Researcher: The target is a DinB-like domain-containing protein from an Ignavibacteria bacterium, possibly just one domain of it, and the design is a 64-residue minibinder.

Target sequence: MSGNSNIELLKWMLEDVRKVTLNGVEHLTEDQLFIPPVEGEYPIGAYLMHLAECEIYWLEVLSGIEQSEELKKEAYYDTWFDAFKTPSPPLTPPSKDDYHKVLKKSRSNFIDYISGMKDDELDEFVIRKSRDKEVKISKKWIIYHIIEHEAHHRGQMQMLIRKAGWNRK

Starting binder: MIEDILDKIDRLPNSPLKRRAKDFVYYIDRHGDDDADEILEEIEALLDNDDDDDLEALIKFDFR

What is the site like?

Modeller: The target's helices supply Y57, W58 and a histidine-rich patch including H145 and H152. Around them lie loops carrying E41, Y42, D78, D82, F84 and K85, and a basic stretch from R128 to K133. The binder meets this surface mainly with helices 2 and 4 and its last residue, R64. All structures and effects on binding here are computed, not measured.

Researcher: What does D53E+L58M, in helix 4, do to the starting design?

Modeller: Predicted binding is essentially unchanged. The longer acid at 53 gives up a salt bridge to target K85, while methionine rests against target R131, which leucine only grazes. Binder Y27 also loses its hydrogen bond to target E148. Gains and losses may cancel, and the starting design remains the parent, the best so far.

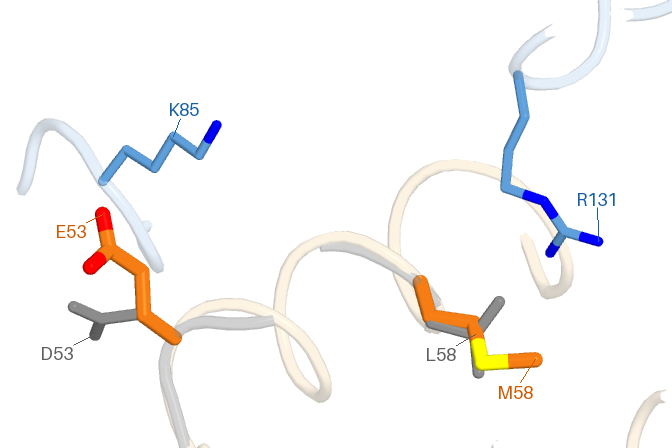
D53E+L58M near target K85 and R131, with the old binder overlaid on the new pose, old side chains gray, new ones orange and target residues blue. The close-ups each come from a single predicted structure, whose polar contacts are dashed; a bond that most other predictions lack is treated as absent in the text.

Researcher: What about L17I+D23E+R64Y?

Modeller: Predicted affinity falls, and the variant cannot be placed reliably. In the parent's helix 2, L17 grazes target F84, and D23 hydrogen-bonds to target H152 and Q156. R64 pairs with target E53, D78 and D82. Tyrosine cannot replace that charge, though any of the changes could be responsible.

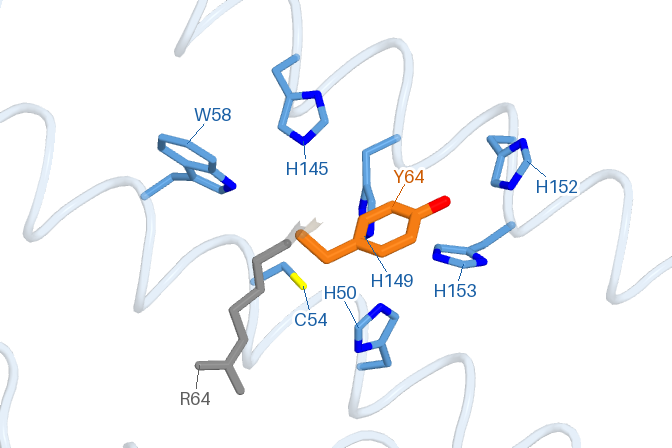
R64Y overlaid on the parent's pose, near target W58, H145 and H149.

Researcher: And L17I+Y27I, both in helix 2?

Modeller: The predicted effect is negative, again with an uncertain pose. Isoleucine lacks the hydroxyl Y27 offers target E148, but that bond disappears harmlessly in D53E+L58M. The cause may instead be the lost ring, or L17I, since isoleucine suits helices less well than leucine.

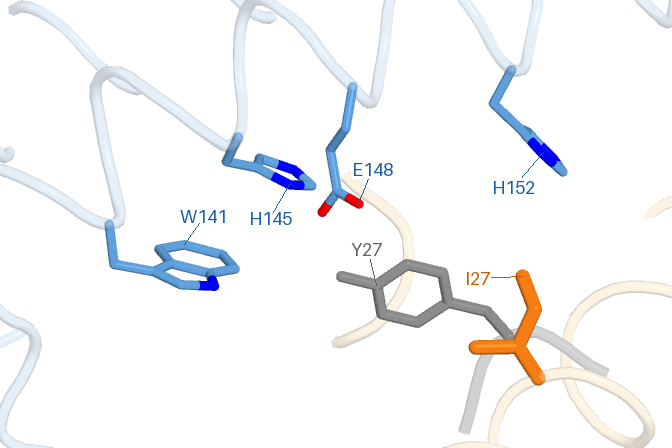
Y27I near target W141, H145, E148 and H152.

Researcher: How does R19I+A57E+K60L fare?

Modeller: Predicted binding is improved, and this becomes the parent. In helix 2, position 19 trades a salt bridge with target E41 for packing against E41 and Y42, plausibly a good fit for a compact hydrophobic group. In helix 4, L60 lies against target D82, replacing lysine's contacts with D78 and F84, while binder I59 now meets F84. Position 57 makes no lasting contact either way. The credit cannot be divided.

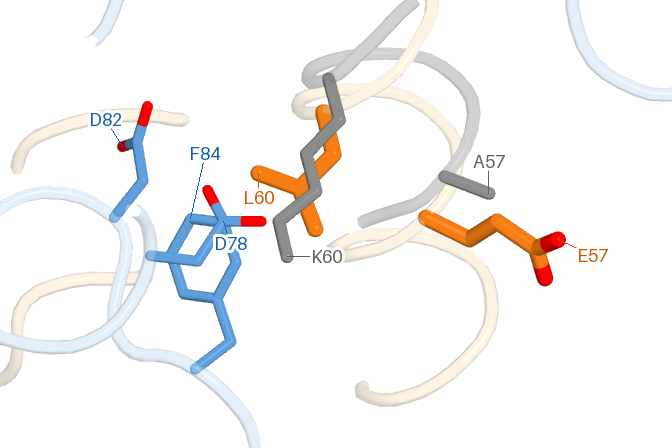
K60L and A57E with target D78, D82 and F84.

Researcher: What happens with P16N+F63Y?

Modeller: Predicted affinity falls. In helix 2, P16 sits against target Y42 and F84. Asparagine keeps Y42 and adds hydrogen bonds involving the backbone there and at target W80 and F81, but leaves F84. In the tail, Y63 gains a bond to target H152. Extra hydrogen bonds need not pay, perhaps because polar groups must shed water to form them.

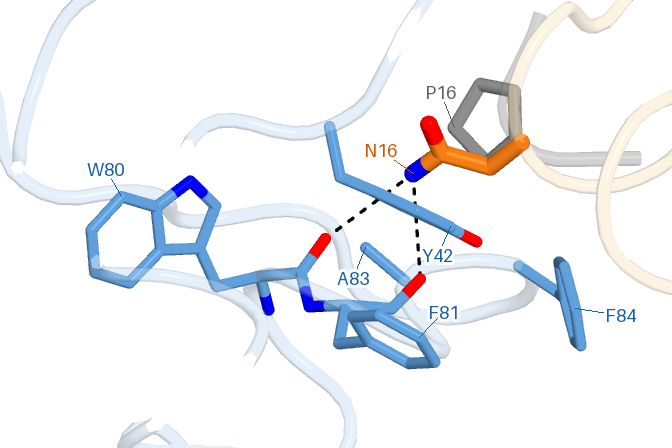
P16N among target Y42, W80, F81 and F84.

Researcher: What does E56Y+R64A give?

Modeller: A large fall in predicted affinity, with no dependable pose. In the parent, E56 of helix 4 leans on target F84, where tyrosine might crowd. Alanine removes the long side chain with which R64 lies along target Y57 and W58 and pairs with D78.

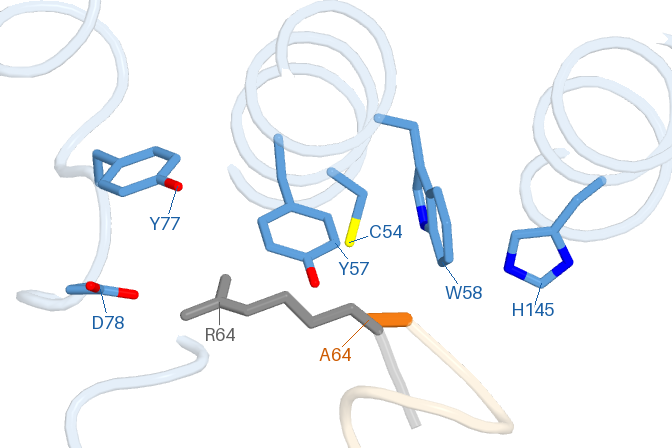
R64A near target Y57, W58, D78 and H145.

Researcher: And P16H+I19L+D62N?

Modeller: Predicted binding is reduced. H16 contacts target Y42 but not F84, and L19 keeps isoleucine's partners. The clearest loss is in helix 4, where neutral N62 gives up aspartate's hydrogen bond to target S130 and salt bridge to R131. Binder E57 picks up R131, apparently without compensating.

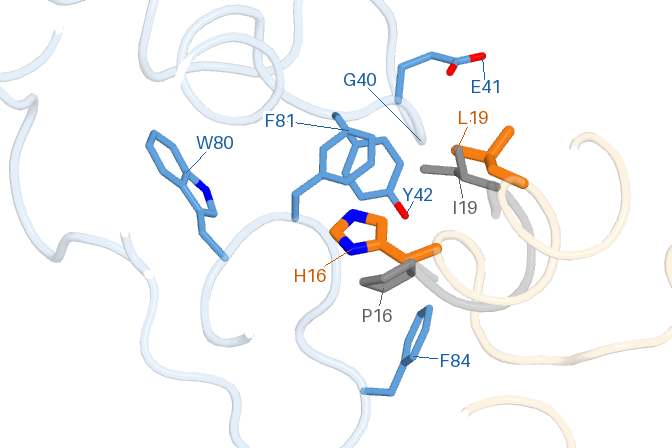
P16H and I19L near target E41, Y42 and F84.

Researcher: What about P16H+L60K?

Modeller: Predicted affinity rises sharply, making this the parent. Here H16 keeps both target Y42 and F84 and hydrogen-bonds to the backbone of E41, so its ring provides packing and polarity together. Binder N14 and S15 gain bonds to the backbone of target F84 and G40, respectively. The restored K60 lies against target D78, a natural neighbour for a positive charge. Since P16H also appears in the preceding variant, its value seems to depend on the accompanying residues.

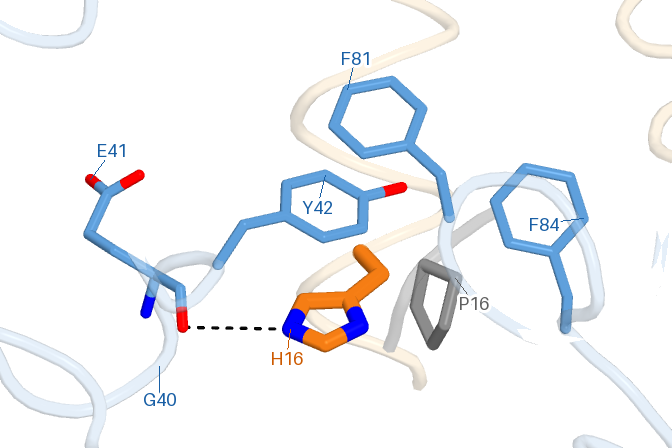
P16H with target G40, E41, Y42 and F84.

Researcher: How about S15P+I19K+D62H?

Modeller: The predicted effect is strongly negative. Proline, in helix 2, has neither a hydroxyl nor an amide hydrogen, and S15's bond to target G40 goes. K19 forms a salt bridge with target E41 but leaves Y42. H62 loses target S130 and R131 and only brushes K133. Separate parts of the interface suffer together.

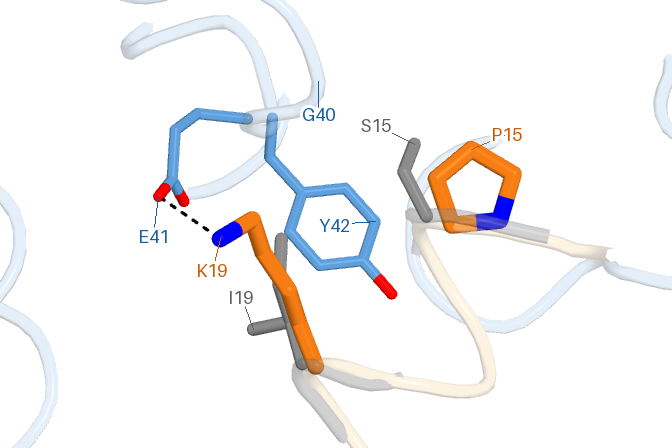
I19K and S15P beside target G40, E41 and Y42.

Researcher: What does L58A+F63W do?

Modeller: Predicted binding is greatly reduced. Tryptophan covers target H145, H149 and H152, where phenylalanine has no stable contact, and alanine loses leucine's light touch on target R131. Binder H16 and D62 lose their hydrogen bonds to target E41 and S130, suggesting that the bulky ring or the shortened side chain shifts the fit.

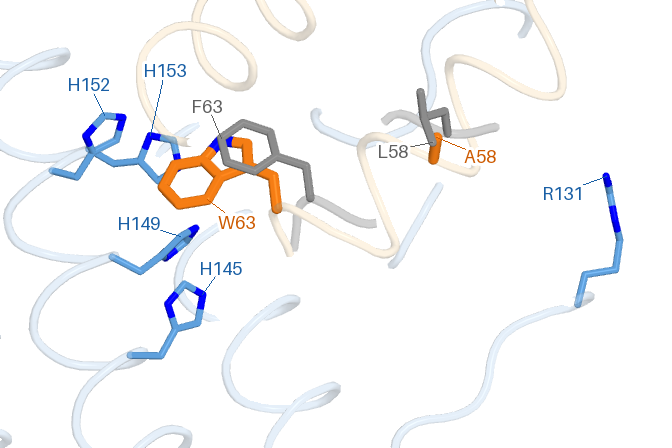
F63W and L58A with target R131, H145, H149 and H152.

Researcher: And D53E+L58E?

Modeller: Predicted affinity falls. E58 forms salt bridges with target R131 and K133, but E53 merely touches target K85 instead of pairing with it, and binder N14 and S15 lose their bonds to the target's loops. Matching charges in one place may pull the binder away elsewhere.

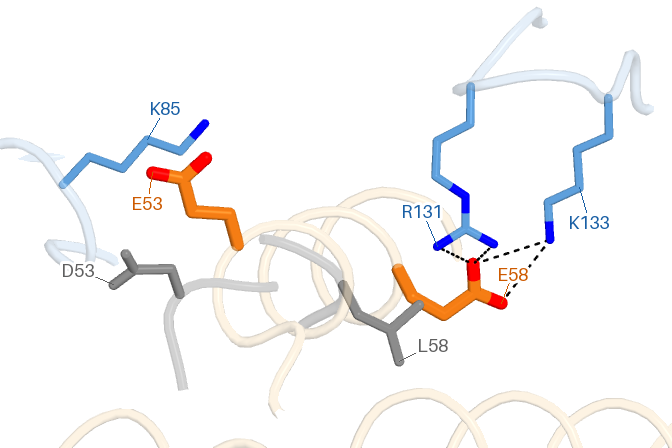
D53E+L58E near target K85, R131 and K133.

Researcher: What comes of I19A+R64T?

Modeller: Predicted binding is much reduced, and the placement is unreliable. Alanine offers little of I19's surface to target E41 and Y42, while threonine has neither the reach nor the charge that R64 brings to target D78.

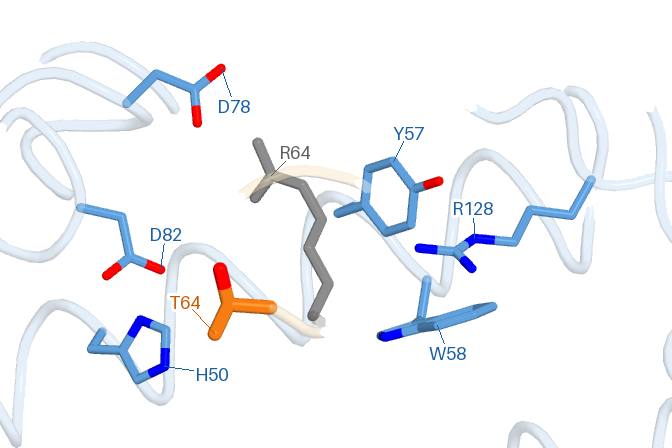
R64T overlaid on the parent's pose, near target Y57, W58 and D78.

Researcher: And D23S+E56Q+R64Q?

Modeller: The predicted effect is strongly negative, with no trustworthy pose. All three changes remove a charge: from D23 by target H152 and Q156, E56 by F84, and R64 by D78. Glutamine is long and polar but cannot form a salt bridge, which may matter at 64.

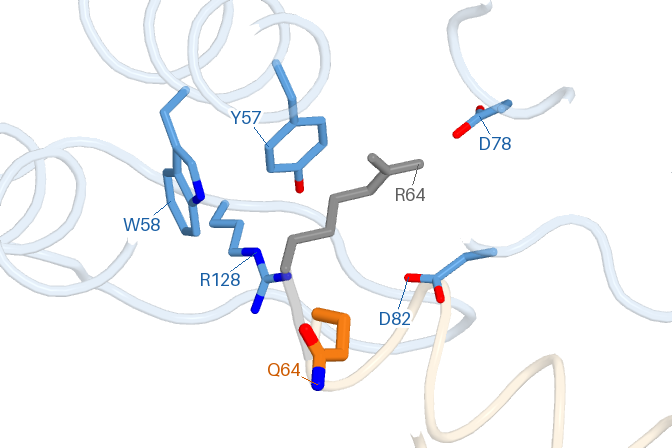
R64Q overlaid on the parent's pose, near target Y57, W58, D78 and D82.

Researcher: How does H16R+E42L compare?

Modeller: Predicted affinity falls steeply. Arginine keeps target Y42 but loses histidine's contacts with E41 and F84, so a flexible chain seems a poor substitute for the ring. In helix 3, leucine cannot sustain binder E42's salt bridge to target R131. Binder S15 and D62 lose hydrogen bonds too.

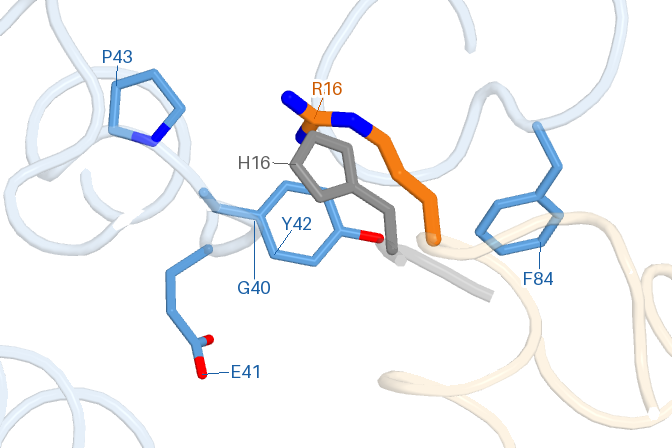
H16R near target G40, E41, Y42 and F84.

Researcher: What about L46Y+D52Y?

Modeller: Predicted binding is improved, and this is the new parent. Y46, in helix 3, just grazes target R131, where leucine has no lasting contact. Position 52, in helix 4, stays clear of the target as either residue. The contacts do not explain the gain.

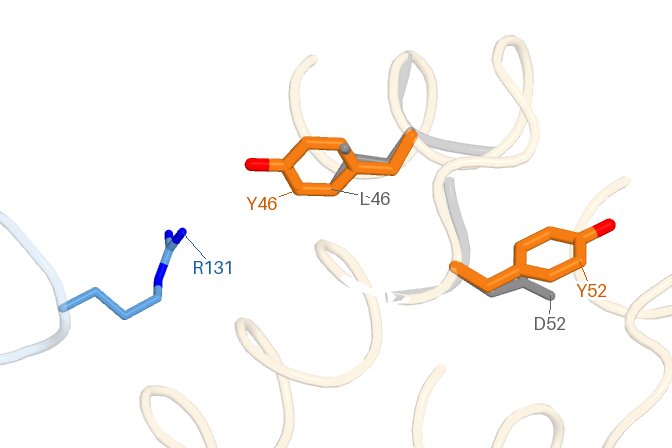
L46Y+D52Y with target R131.

Researcher: And N14T+F61Y?

Modeller: The predicted effect is negative. T14, in the loop before helix 2, loses a faint contact with target F84. Y61, in helix 4, keeps the backbone bond to target R128 and adds contact with R131. However, binder H16 loses target E41 and F84, and I19 loses Y42, which probably outweighs that addition.

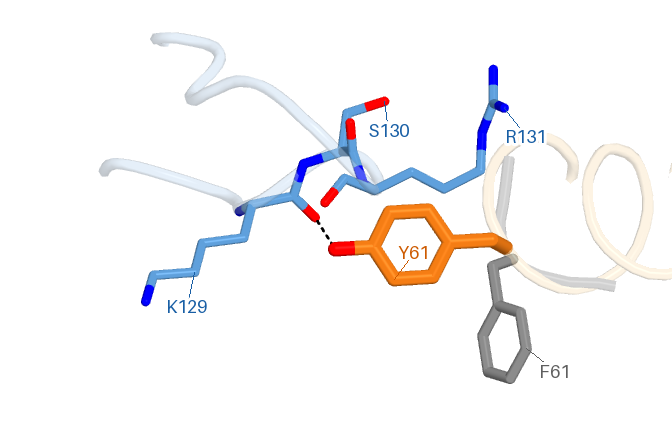
F61Y beside target K129, S130 and R131.

Researcher: What does E38Y+L58F do?

Modeller: Predicted affinity falls a long way. Y38, in helix 3, loses a slight contact with target K133. In this parent L58 rests on target R131, but phenylalanine does not, and binder E42 and D62 lose their links to R131 and S130, respectively. The added rings may fit poorly beside this basic stretch.

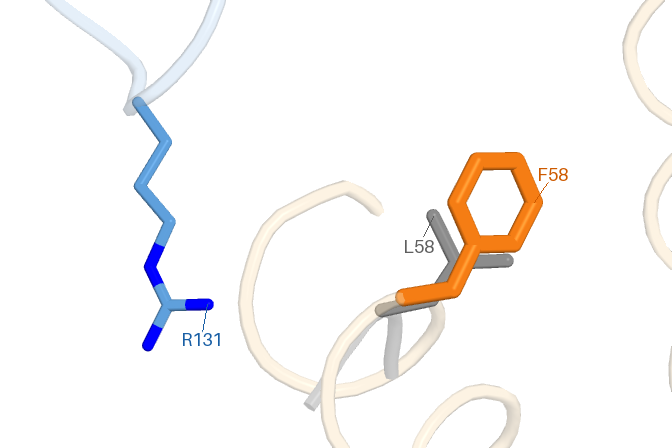
L58F near target R131.

Researcher: How about N14Q+K60E?

Modeller: Predicted binding is sharply reduced. E60 leaves target D78 and only skims K85, consistent with repulsion from the acidic D78 and D82. Q14 loses its light contact with target F84, and binder S15 and H16 lose their hydrogen bonds, so charge may not be the whole story.

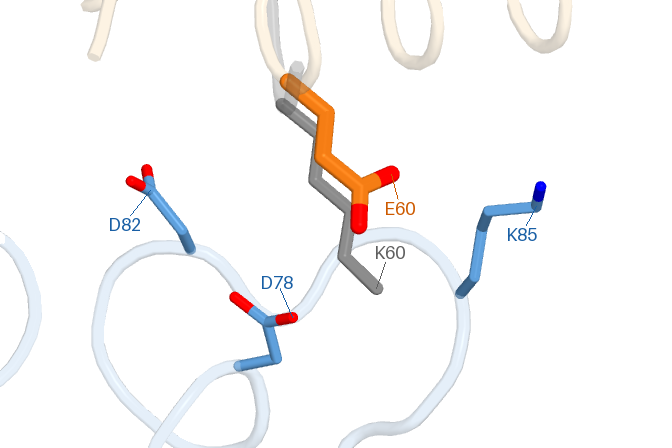
K60E with target D78, D82 and K85.

Researcher: And E38M+R64L?

Modeller: The predicted effect is strongly negative. M38 no longer brushes target K133. L64 keeps the backbone bonds to target W58 and H145 and lies against C54 and Y57, but cannot pair with D78. Binder K60 takes over that salt bridge, while H16 and I59 leave target F84. Packing alone appears insufficient at 64, though E38M may contribute.

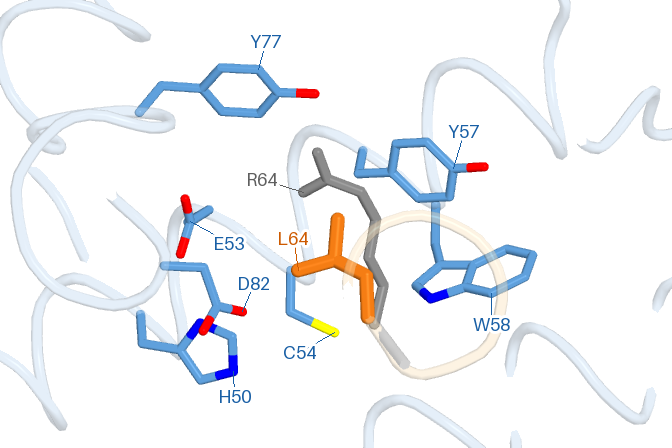
R64L among target C54, Y57, W58 and D82.

Researcher: Which design is best overall?

Modeller: The one carrying P16H+R19I+L46Y+D52Y+A57E, with K60 restored. Its modelled interface is confident, and its predicted binding is greatly improved over the start.

Final binder: MIEDILDKIDRLPNSHLKIRAKDFVYYIDRHGDDDADEILEEIEAYLDNDDYDDLEELIKFDFR

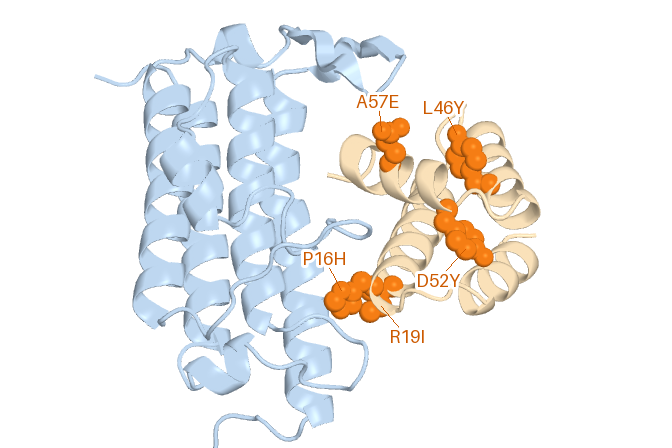
The final complex, with the target pale blue, the binder pale orange and side chains that differ from the start as orange spheres.

Researcher: So what does this target want from a binder?

Modeller: The predictions favor a close fit to its loops, with charges matched on either side. In binder helix 2, that means serine at 15 by target G40, histidine at 16 against Y42 and F84, and isoleucine at 19 over E41 and Y42. Binder R20 pairs with target D82, and D23 bonds to H152 and Q156.

Toward the binder's end, they favor lysine at 60 and arginine at 64, facing target D78. Every variant replacing R64 has reduced predicted binding, though each also carries other changes. Target R131 is best served by acids at binder 42 and 62 with leucine at 58, target K85 by aspartate at 53, and F84 by further packing from binder L17, E56 and I59. Tyrosines at 46 and 52 are favored as a pair, for unclear reasons.

The predictions argue against removing the charge at 42, 62 or 64, reversing it at 60, or enlarging F63. They also disfavor new contacts that come at the expense of the binder's fit around target G40, E41, Y42 and F84.